Side-chain swaps in a minibinder against a Fic/DOC family protein

A small alanine, touched by two helices of the starting binder, lay at the centre of the site on the target, a Fic/DOC family protein from Pseudomonadota. Around it were prolines, leucines and polar side chains, with acidic and basic residues toward one end. All structures and binding effects described here were predicted by computation, and none was measured in a laboratory.

Target sequence: MASLITADRKRLLAPPKAGPISYRLFELLPMMPRFSVEHVRQRLETTFPTANAAVNLLEDLGILAELTGQKKNRVYSYQAYVELLSR

Starting binder (78 residues): DLEDLIESFKALVAIVNLKFSKGIPVSKDRLESITEIAQAIIDQIEKDPEFLKKYPDDLELAKSFQKSVKEYLEKQNQ

Structure prediction before any mutation:
Amino acid sequence: MASLITADRKRLLAPPKAGPISYRLFELLPMMPRFSVEHVRQRLETTFPTANAAVNLLEDLGILAELTGQKKNRVYSYQAYVELLSR
Amino acid sequence: DLEDLIESFKALVAIVNLKFSKGIPVSKDRLESITEIAQAIIDQIEKDPEFLKKYPDDLELAKSFQKSVKEYLEKQNQ
């Protein structure tokens, strides 16, 4: 569990550097099994565009997976972590 | 918060550029999503004269990205 989080944190810290909101989102992921961009906006007390950008970045880095395949009402998960807990 | 948005946008653009340099495809949906983020940056900068003074290079970058994506997607629709 800790090795997964440590490895993914290292990837997030590597170039290209993410903004501070992306780091804050990453540290919340173990406490949020499934979430939307709106949940991120509320939890981090930021704007929707900023939350959306952070979620998209973590998805592009391979940390988050989008679960629905839809263009609207997307749901995200730190899927590797969730799968690890279910074992 | 605008600075966080700009930093995230720049990181997303860097990943797109890296994928293109490696021949890895980037989906239309992803490019459009990043274009929407670029539009949010443009809107926030242009509505506030202090942001126009502080972030002129970032405004230009966001507009340039949108133009490049539009041209790219138009070629893909041929």

Each design was made from, and compared with, the best one up to that point, called the baseline. Swaps always refer to the binder.

1. With D1S/L5V, the binder's engagement with the target was predicted to be impaired. Binder Asp1, in the N-terminal loop, had hydrogen-bonded to target Thr46 and Thr50, while Leu5 in helix 1 rested on target Pro49. Both replacements were shorter and may have lacked the reach, but the variant could not be placed reliably on the target. The starting binder remained the baseline.

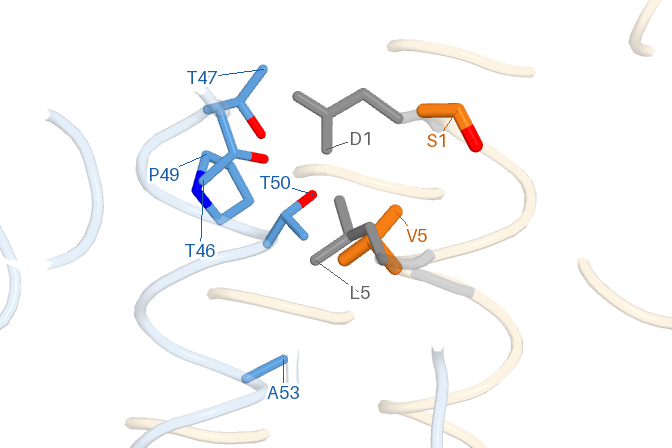
L5V and D1S near target Thr46, Pro49 and Thr50, with old side chains in gray, new ones in orange and target residues in blue. Dashes in these pictures mark polar contacts in a single prediction; a bond that most other predictions lack is treated as absent in the text.

2. D29Y/I37L was examined in helix 2, and it diminished predicted binding. Binder Asp29 had formed a salt bridge with target Lys71, and Ile37 had lain against the central target residue, Ala53. Tyrosine lacks the charge for that bridge, a plausible cost, though no dependable complex emerged to confirm it. Neither swap was kept.

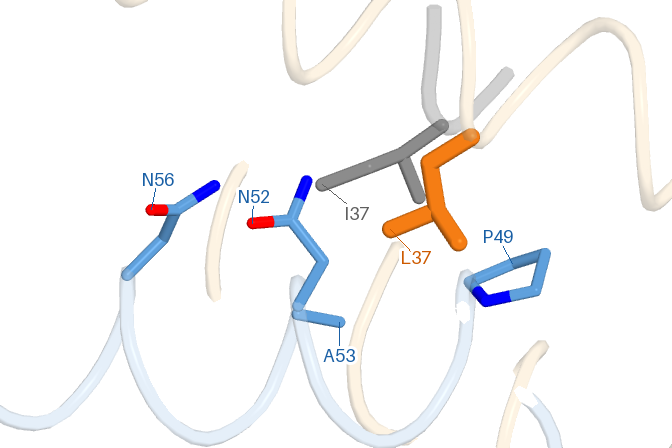
I37L with target Pro49, Asn52, Ala53 and Asn56.

3. The D1Q/E7K/A11Y/A40V variant was modelled as a weaker binder than the baseline. Besides replacing Asp1, it reversed the charge of Glu7 beside target Gly19 and enlarged Ala11 and Ala40, which had touched target Leu57 and Pro49, respectively. Crowding was possible, but the binding mode was uncertain and no single swap could be blamed. The set was dropped.

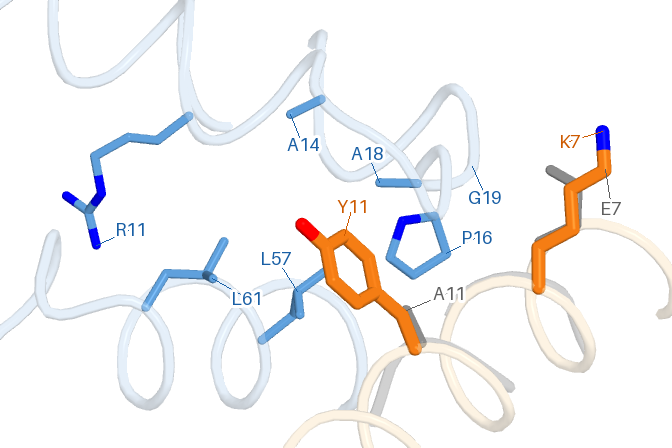
A11Y and E7K with target Pro16, Ala18, Gly19 and Leu57.

4. L5W/A11W/I15M/I37Y, set against the baseline, was computed to be weaker. It put large aromatic rings where the binder had met target Pro49, Leu57 and Ala53, and exchanged Ile15, which had lain on target Asp60 and Leu61. The rings may have been too bulky together, although the model gave no trustworthy arrangement to inspect. The baseline stood.

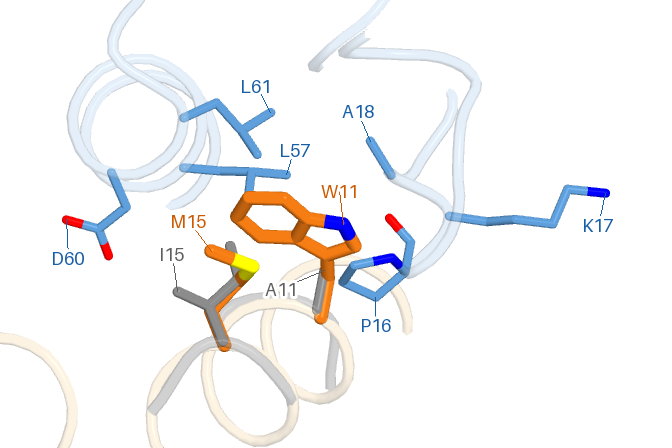
A11W and I15M, laid onto the earlier design's pose, with target Pro16, Leu57, Asp60 and Leu61.

5. S8A counted as a winner for predicted binding. This helix 1 position touched target Ala53 both before and after, while binder Asp4 lost contact with target Pro20. The contacts did not explain the gain, but alanine favors helices more than serine does and spares a hydroxyl from being buried without a partner. S8A became the baseline.

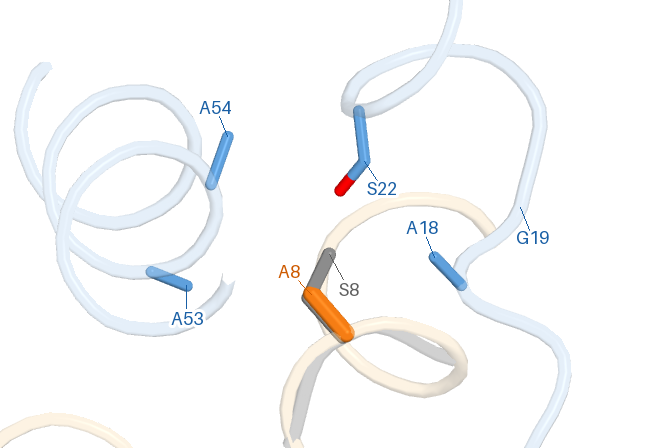
S8A with target Gly19, Ser22, Ala53 and Ala54.

6. When L12Y was applied, predicted binding went down sharply. Binder Leu12, in helix 1, had nestled against target Ala53, Asn56 and Leu57, and the tyrosine variant found no convincing position on the target. As the only swap, it carried the loss, probably because a long, rigid ring did not fit this close-set spot. Leucine was retained.

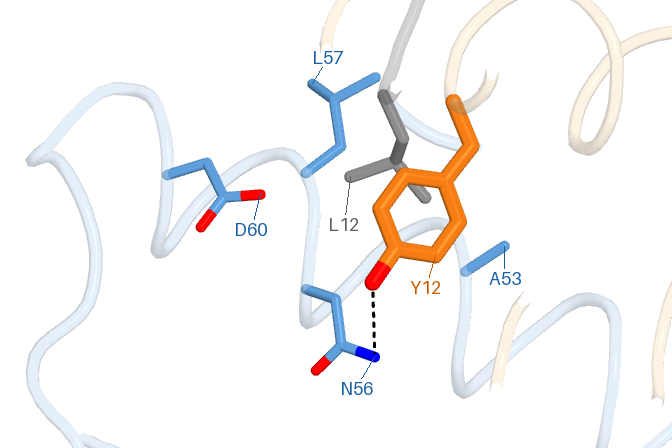
L12Y with target Ala53, Asn56, Leu57 and Asp60.

7. With A8E/L12S, engagement was expected to be enhanced. Where Ala8 had touched only target Ala53, Glu8 also reached target Gly19, Ile21, Ser22 and Ala54, hydrogen-bonding to the backbone of Ile21 and Ser22 and to the Ser22 side chain. These last two residues lie at the start of a helix, where free backbone NH groups suit a carboxylate. Ser12 gave up most of leucine's packing and only grazed target Leu57, while binder Glu7, Ala11 and Leu18 gained contacts with target Pro20, Ala18 and Pro16, respectively. The smaller residue may have allowed this resettling, but the swaps were not separated. Both entered the baseline.

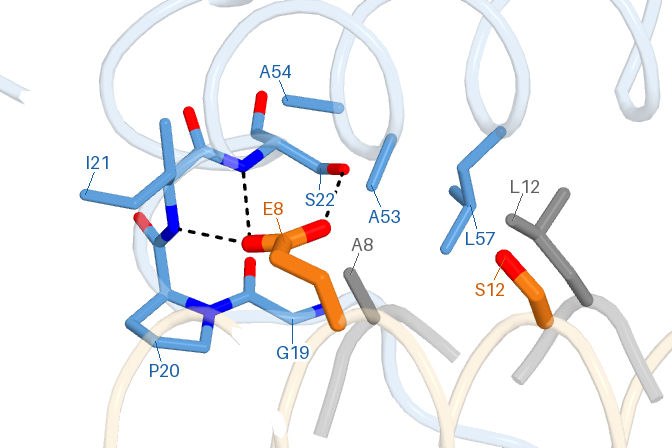
A8E and L12S with target Gly19, Ile21, Ser22, Ala53 and Leu57.

8. L5K/E8A/I15R was examined, and it greatly diminished modelled binding. It removed the carboxylate that had engaged target Ile21 and Ser22. It also placed positive charges where binder Leu5 had covered target Pro49 and Thr50, and Ile15 had covered target Leu57 and Leu61. Any of these could have hurt, and the predicted complex was too uncertain to tell. The swaps were discarded.

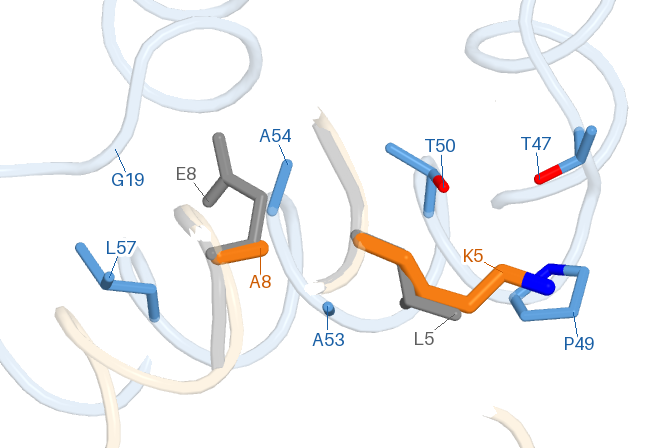
E8A and L5K, laid onto the earlier design's pose, with target Gly19, Pro49, Thr50 and Ala54.

9. The I15M/L18Q variant was predicted to be neither stronger nor weaker than the baseline. Met15 kept isoleucine's contacts with target Leu57 and Leu61 and added Pro16 and Asp60. Gln18 lay on target Pro16 as leucine had, while binder Glu8 lost touch with target Ala53. This end of helix 1 seemed tolerant, unless opposing effects cancelled. The baseline was unchanged.

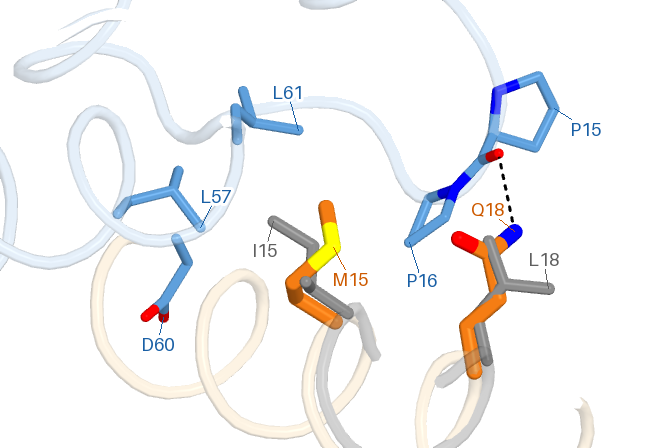
I15M and L18Q with target Pro16, Leu57, Asp60 and Leu61.

10. E8D/E32D, compared with the baseline, was weaker in the prediction. Asp8 still hydrogen-bonded to target Ser22, but bonded to the backbone at Gly19 instead of Ile21 and Ser22. Asp32 in helix 2 gained a salt bridge to target Lys71, where Glu32 had had no lasting contact. The result suggested that aspartate was too short to cap the target helix as glutamate had. Neither swap was adopted.

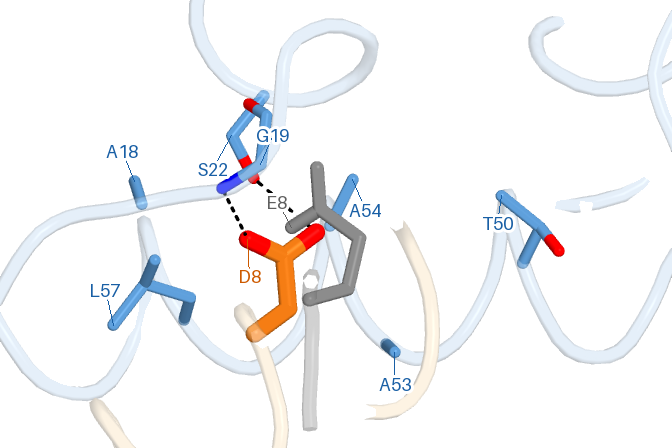
E8D with target Gly19, Ser22, Ala53 and Leu57.

11. D1S/L5I/I15M/I34Y counted as a winner for predicted binding, by a wide margin. Tyr34 in helix 2 reached target Ala53, whereas Ile34 had made no regular contact, and it may have filled space vacated by Leu12. Met15 lay on target Leu57 and Asp60 instead of Leu57 and Leu61, and binder Arg30 gained a salt bridge to target Glu59. Ser1 lost aspartate's faint contacts and Ile5 only brushed target Thr50, so the N-terminus appeared to contribute little by this stage. Tyr34 was an attractive explanation, but was not tested alone. All four swaps joined the baseline.

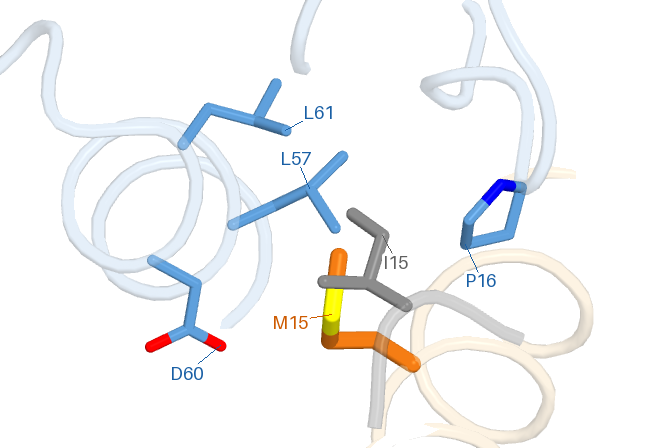
I15M with target Pro16, Leu57, Asp60 and Leu61.

12. When L31F/E50K/F51L was applied, computed binding went down. None of these positions, in binder helices 2 and 3, was in sustained contact with the target before or after. Elsewhere, binder Met15 moved from target Leu57 to Leu61, and Ser33 gained a hydrogen bond to target Asn52. These shifts gave no clear explanation, though the binder's own packing may have been disturbed. The baseline was kept.

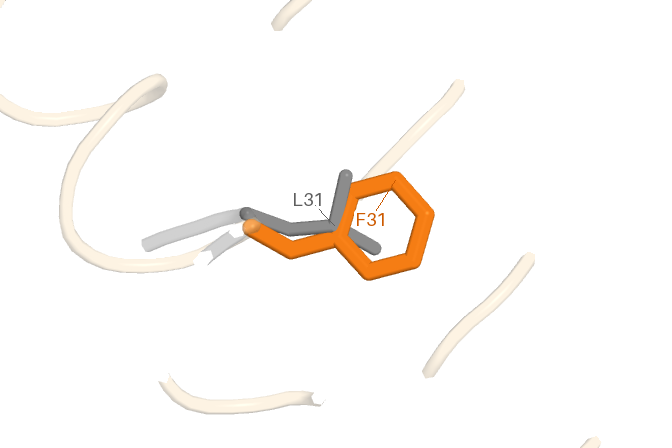
L31F, with no target residue close enough to be drawn.

13. With S33G/I37A/A40H, all in helix 2, engagement was predicted to be enhanced. Gly33 skimmed target Pro49 and Asn52 as serine had, Ala37 kept isoleucine's contact with Pro49, and His40 reached target Thr47, which alanine had not. Binder Tyr34 additionally met target Asn56, and Glu36 met Pro49. The smaller residues plausibly let the helix settle closer, although credit belonged to the set as a whole. This design became the baseline.

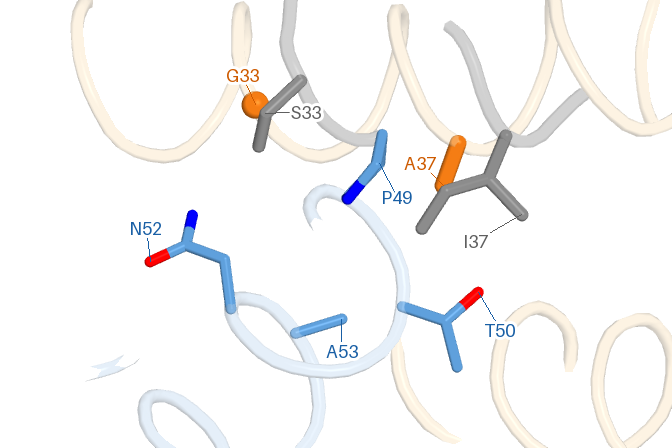
I37A and S33G with target Pro49, Thr50, Asn52 and Ala53.

14. E7Y/E8L was examined, and it severely diminished expected binding. Tyr7 spread from target Pro20 onto Ala18 and Gly19, and Leu8 lay against target Ile21, Thr50, Ala53 and Ala54. Leucine's side chain, however, could make none of glutamate's hydrogen bonds to Ile21 and Ser22. Nonpolar packing apparently could not replace that polar anchor, and both glutamates were retained.

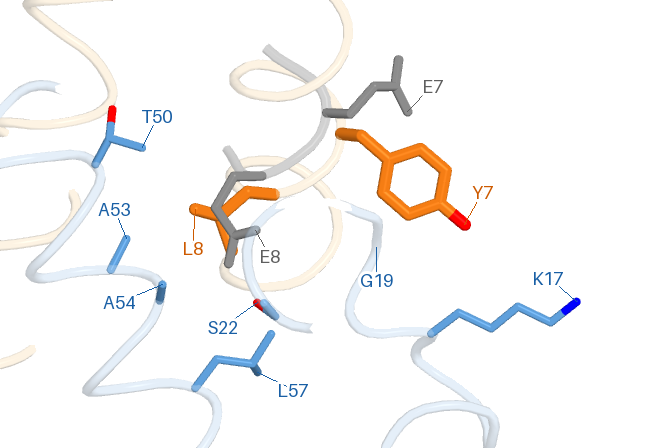
E8L and E7Y with target Gly19, Ser22, Thr50, Ala53 and Ala54.

15. The E7Q/S12D/G33A/E36Q variant was modelled as much the weaker binder. Gln7 still touched target Pro20, and Asp12, like serine, only grazed target Ala53. Ala33 skimmed target Asn52 and Asn56 instead of Pro49 and Asn52, while Gln36 loosened the contact with Pro49. Binder Met15 and Lys19 stopped packing against target Asp60, and Asp4 gained a salt bridge to target Arg24. These modest changes hardly explained so large a loss, though a charge at position 12, facing a nonpolar surface, may have been costly. The set was rejected.

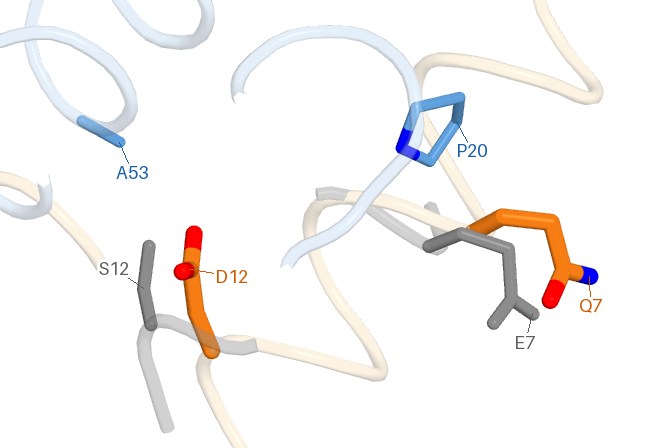
E7Q and S12D with target Pro20 and Ala53.

16. Y34W, measured against the baseline in the model, was weaker. Tryptophan contacted target Ala53 and Asn56 just as tyrosine had, while binder Met15 shifted from target Leu57 to Leu61. This lone swap showed that position 34 mattered, and the wider ring may have nudged helix 1 out of its preferred seat. Tyrosine stayed.

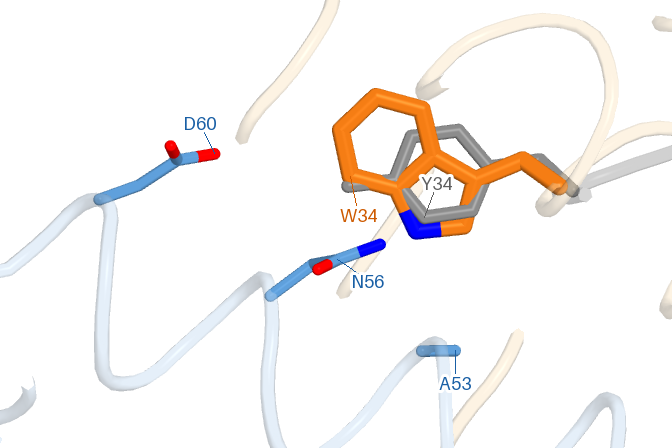
Y34W with target Ala53, Asn56 and Asp60.

17. E8S/D29N counted as a heavy loser for predicted binding. Serine lacked the length and charge with which Glu8 had engaged target Ile21 and Ser22. Asparagine could not reproduce the salt bridges from binder Asp29 to target Lys71 and Arg74. With both acidic groups gone, no credible complex was obtained, and their separate costs remained unknown. The baseline was left as it was.

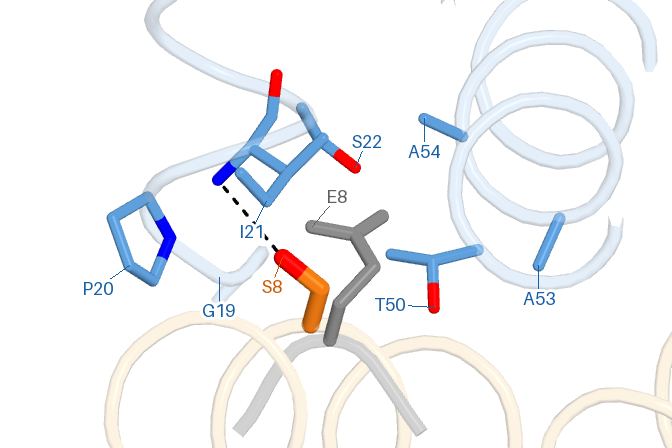
E8S with target Gly19, Ile21, Ser22 and Ala54.

The best binder overall was design 13, which differed from the start by D1S/L5I/S8E/L12S/I15M/S33G/I34Y/I37A/A40H. It was predicted to bind far better than the starting binder, and its interface was modelled with confidence.

Final sequence: SLEDIIEEFKASVAMVNLKFSKGIPVSKDRLEGYTEAAQHIIDQIEKDPEFLKKYPDDLELAKSFQKSVKEYLEKQNQ

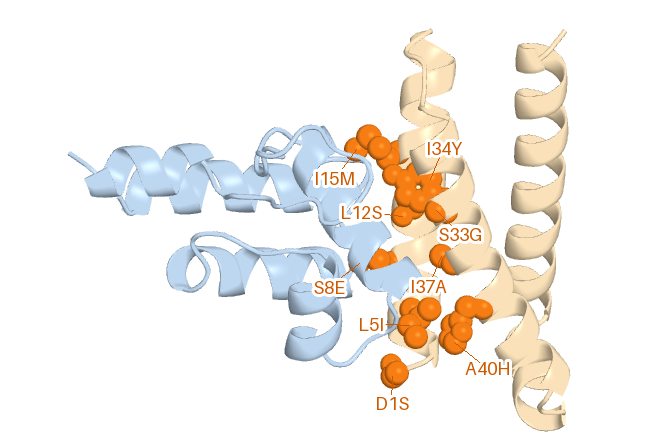
The whole final complex, with the target in pale blue, the binder in pale orange and side chains that differ from the start as orange spheres.

The predictions favored, above all, a glutamate at binder position 8, long enough to hydrogen-bond to target Ile21 and Ser22 at the start of their helix. Once it was installed, every design that replaced it fared worse, although each also carried other swaps. At the other end of the site, the favored binder offered complementary charges: Asp29 to target Lys71 and Arg74, Arg30 to target Glu59 and Asp60, and Lys19 to target Asp60.

Between these polar anchors, the models preferred Tyr34 over target Ala53 and Asn56, together with a small, uncharged residue at position 12. A nonpolar side chain, methionine or isoleucine, suited position 15 against target Leu57. Small residues at 33 and 37 beside target Pro49 were favored as a set with His40 on target Thr47, while Ala11, Ala14 and Leu18 lay along the target loop at Pro16 and Ala18.

The predictions argued directly against tyrosine at 12 and tryptophan at 34. Less directly, from combined swaps, they argued against aspartate at 12, aromatic rings at 11, removing the charge at 29, and altering positions 31, 50 and 51 away from the interface.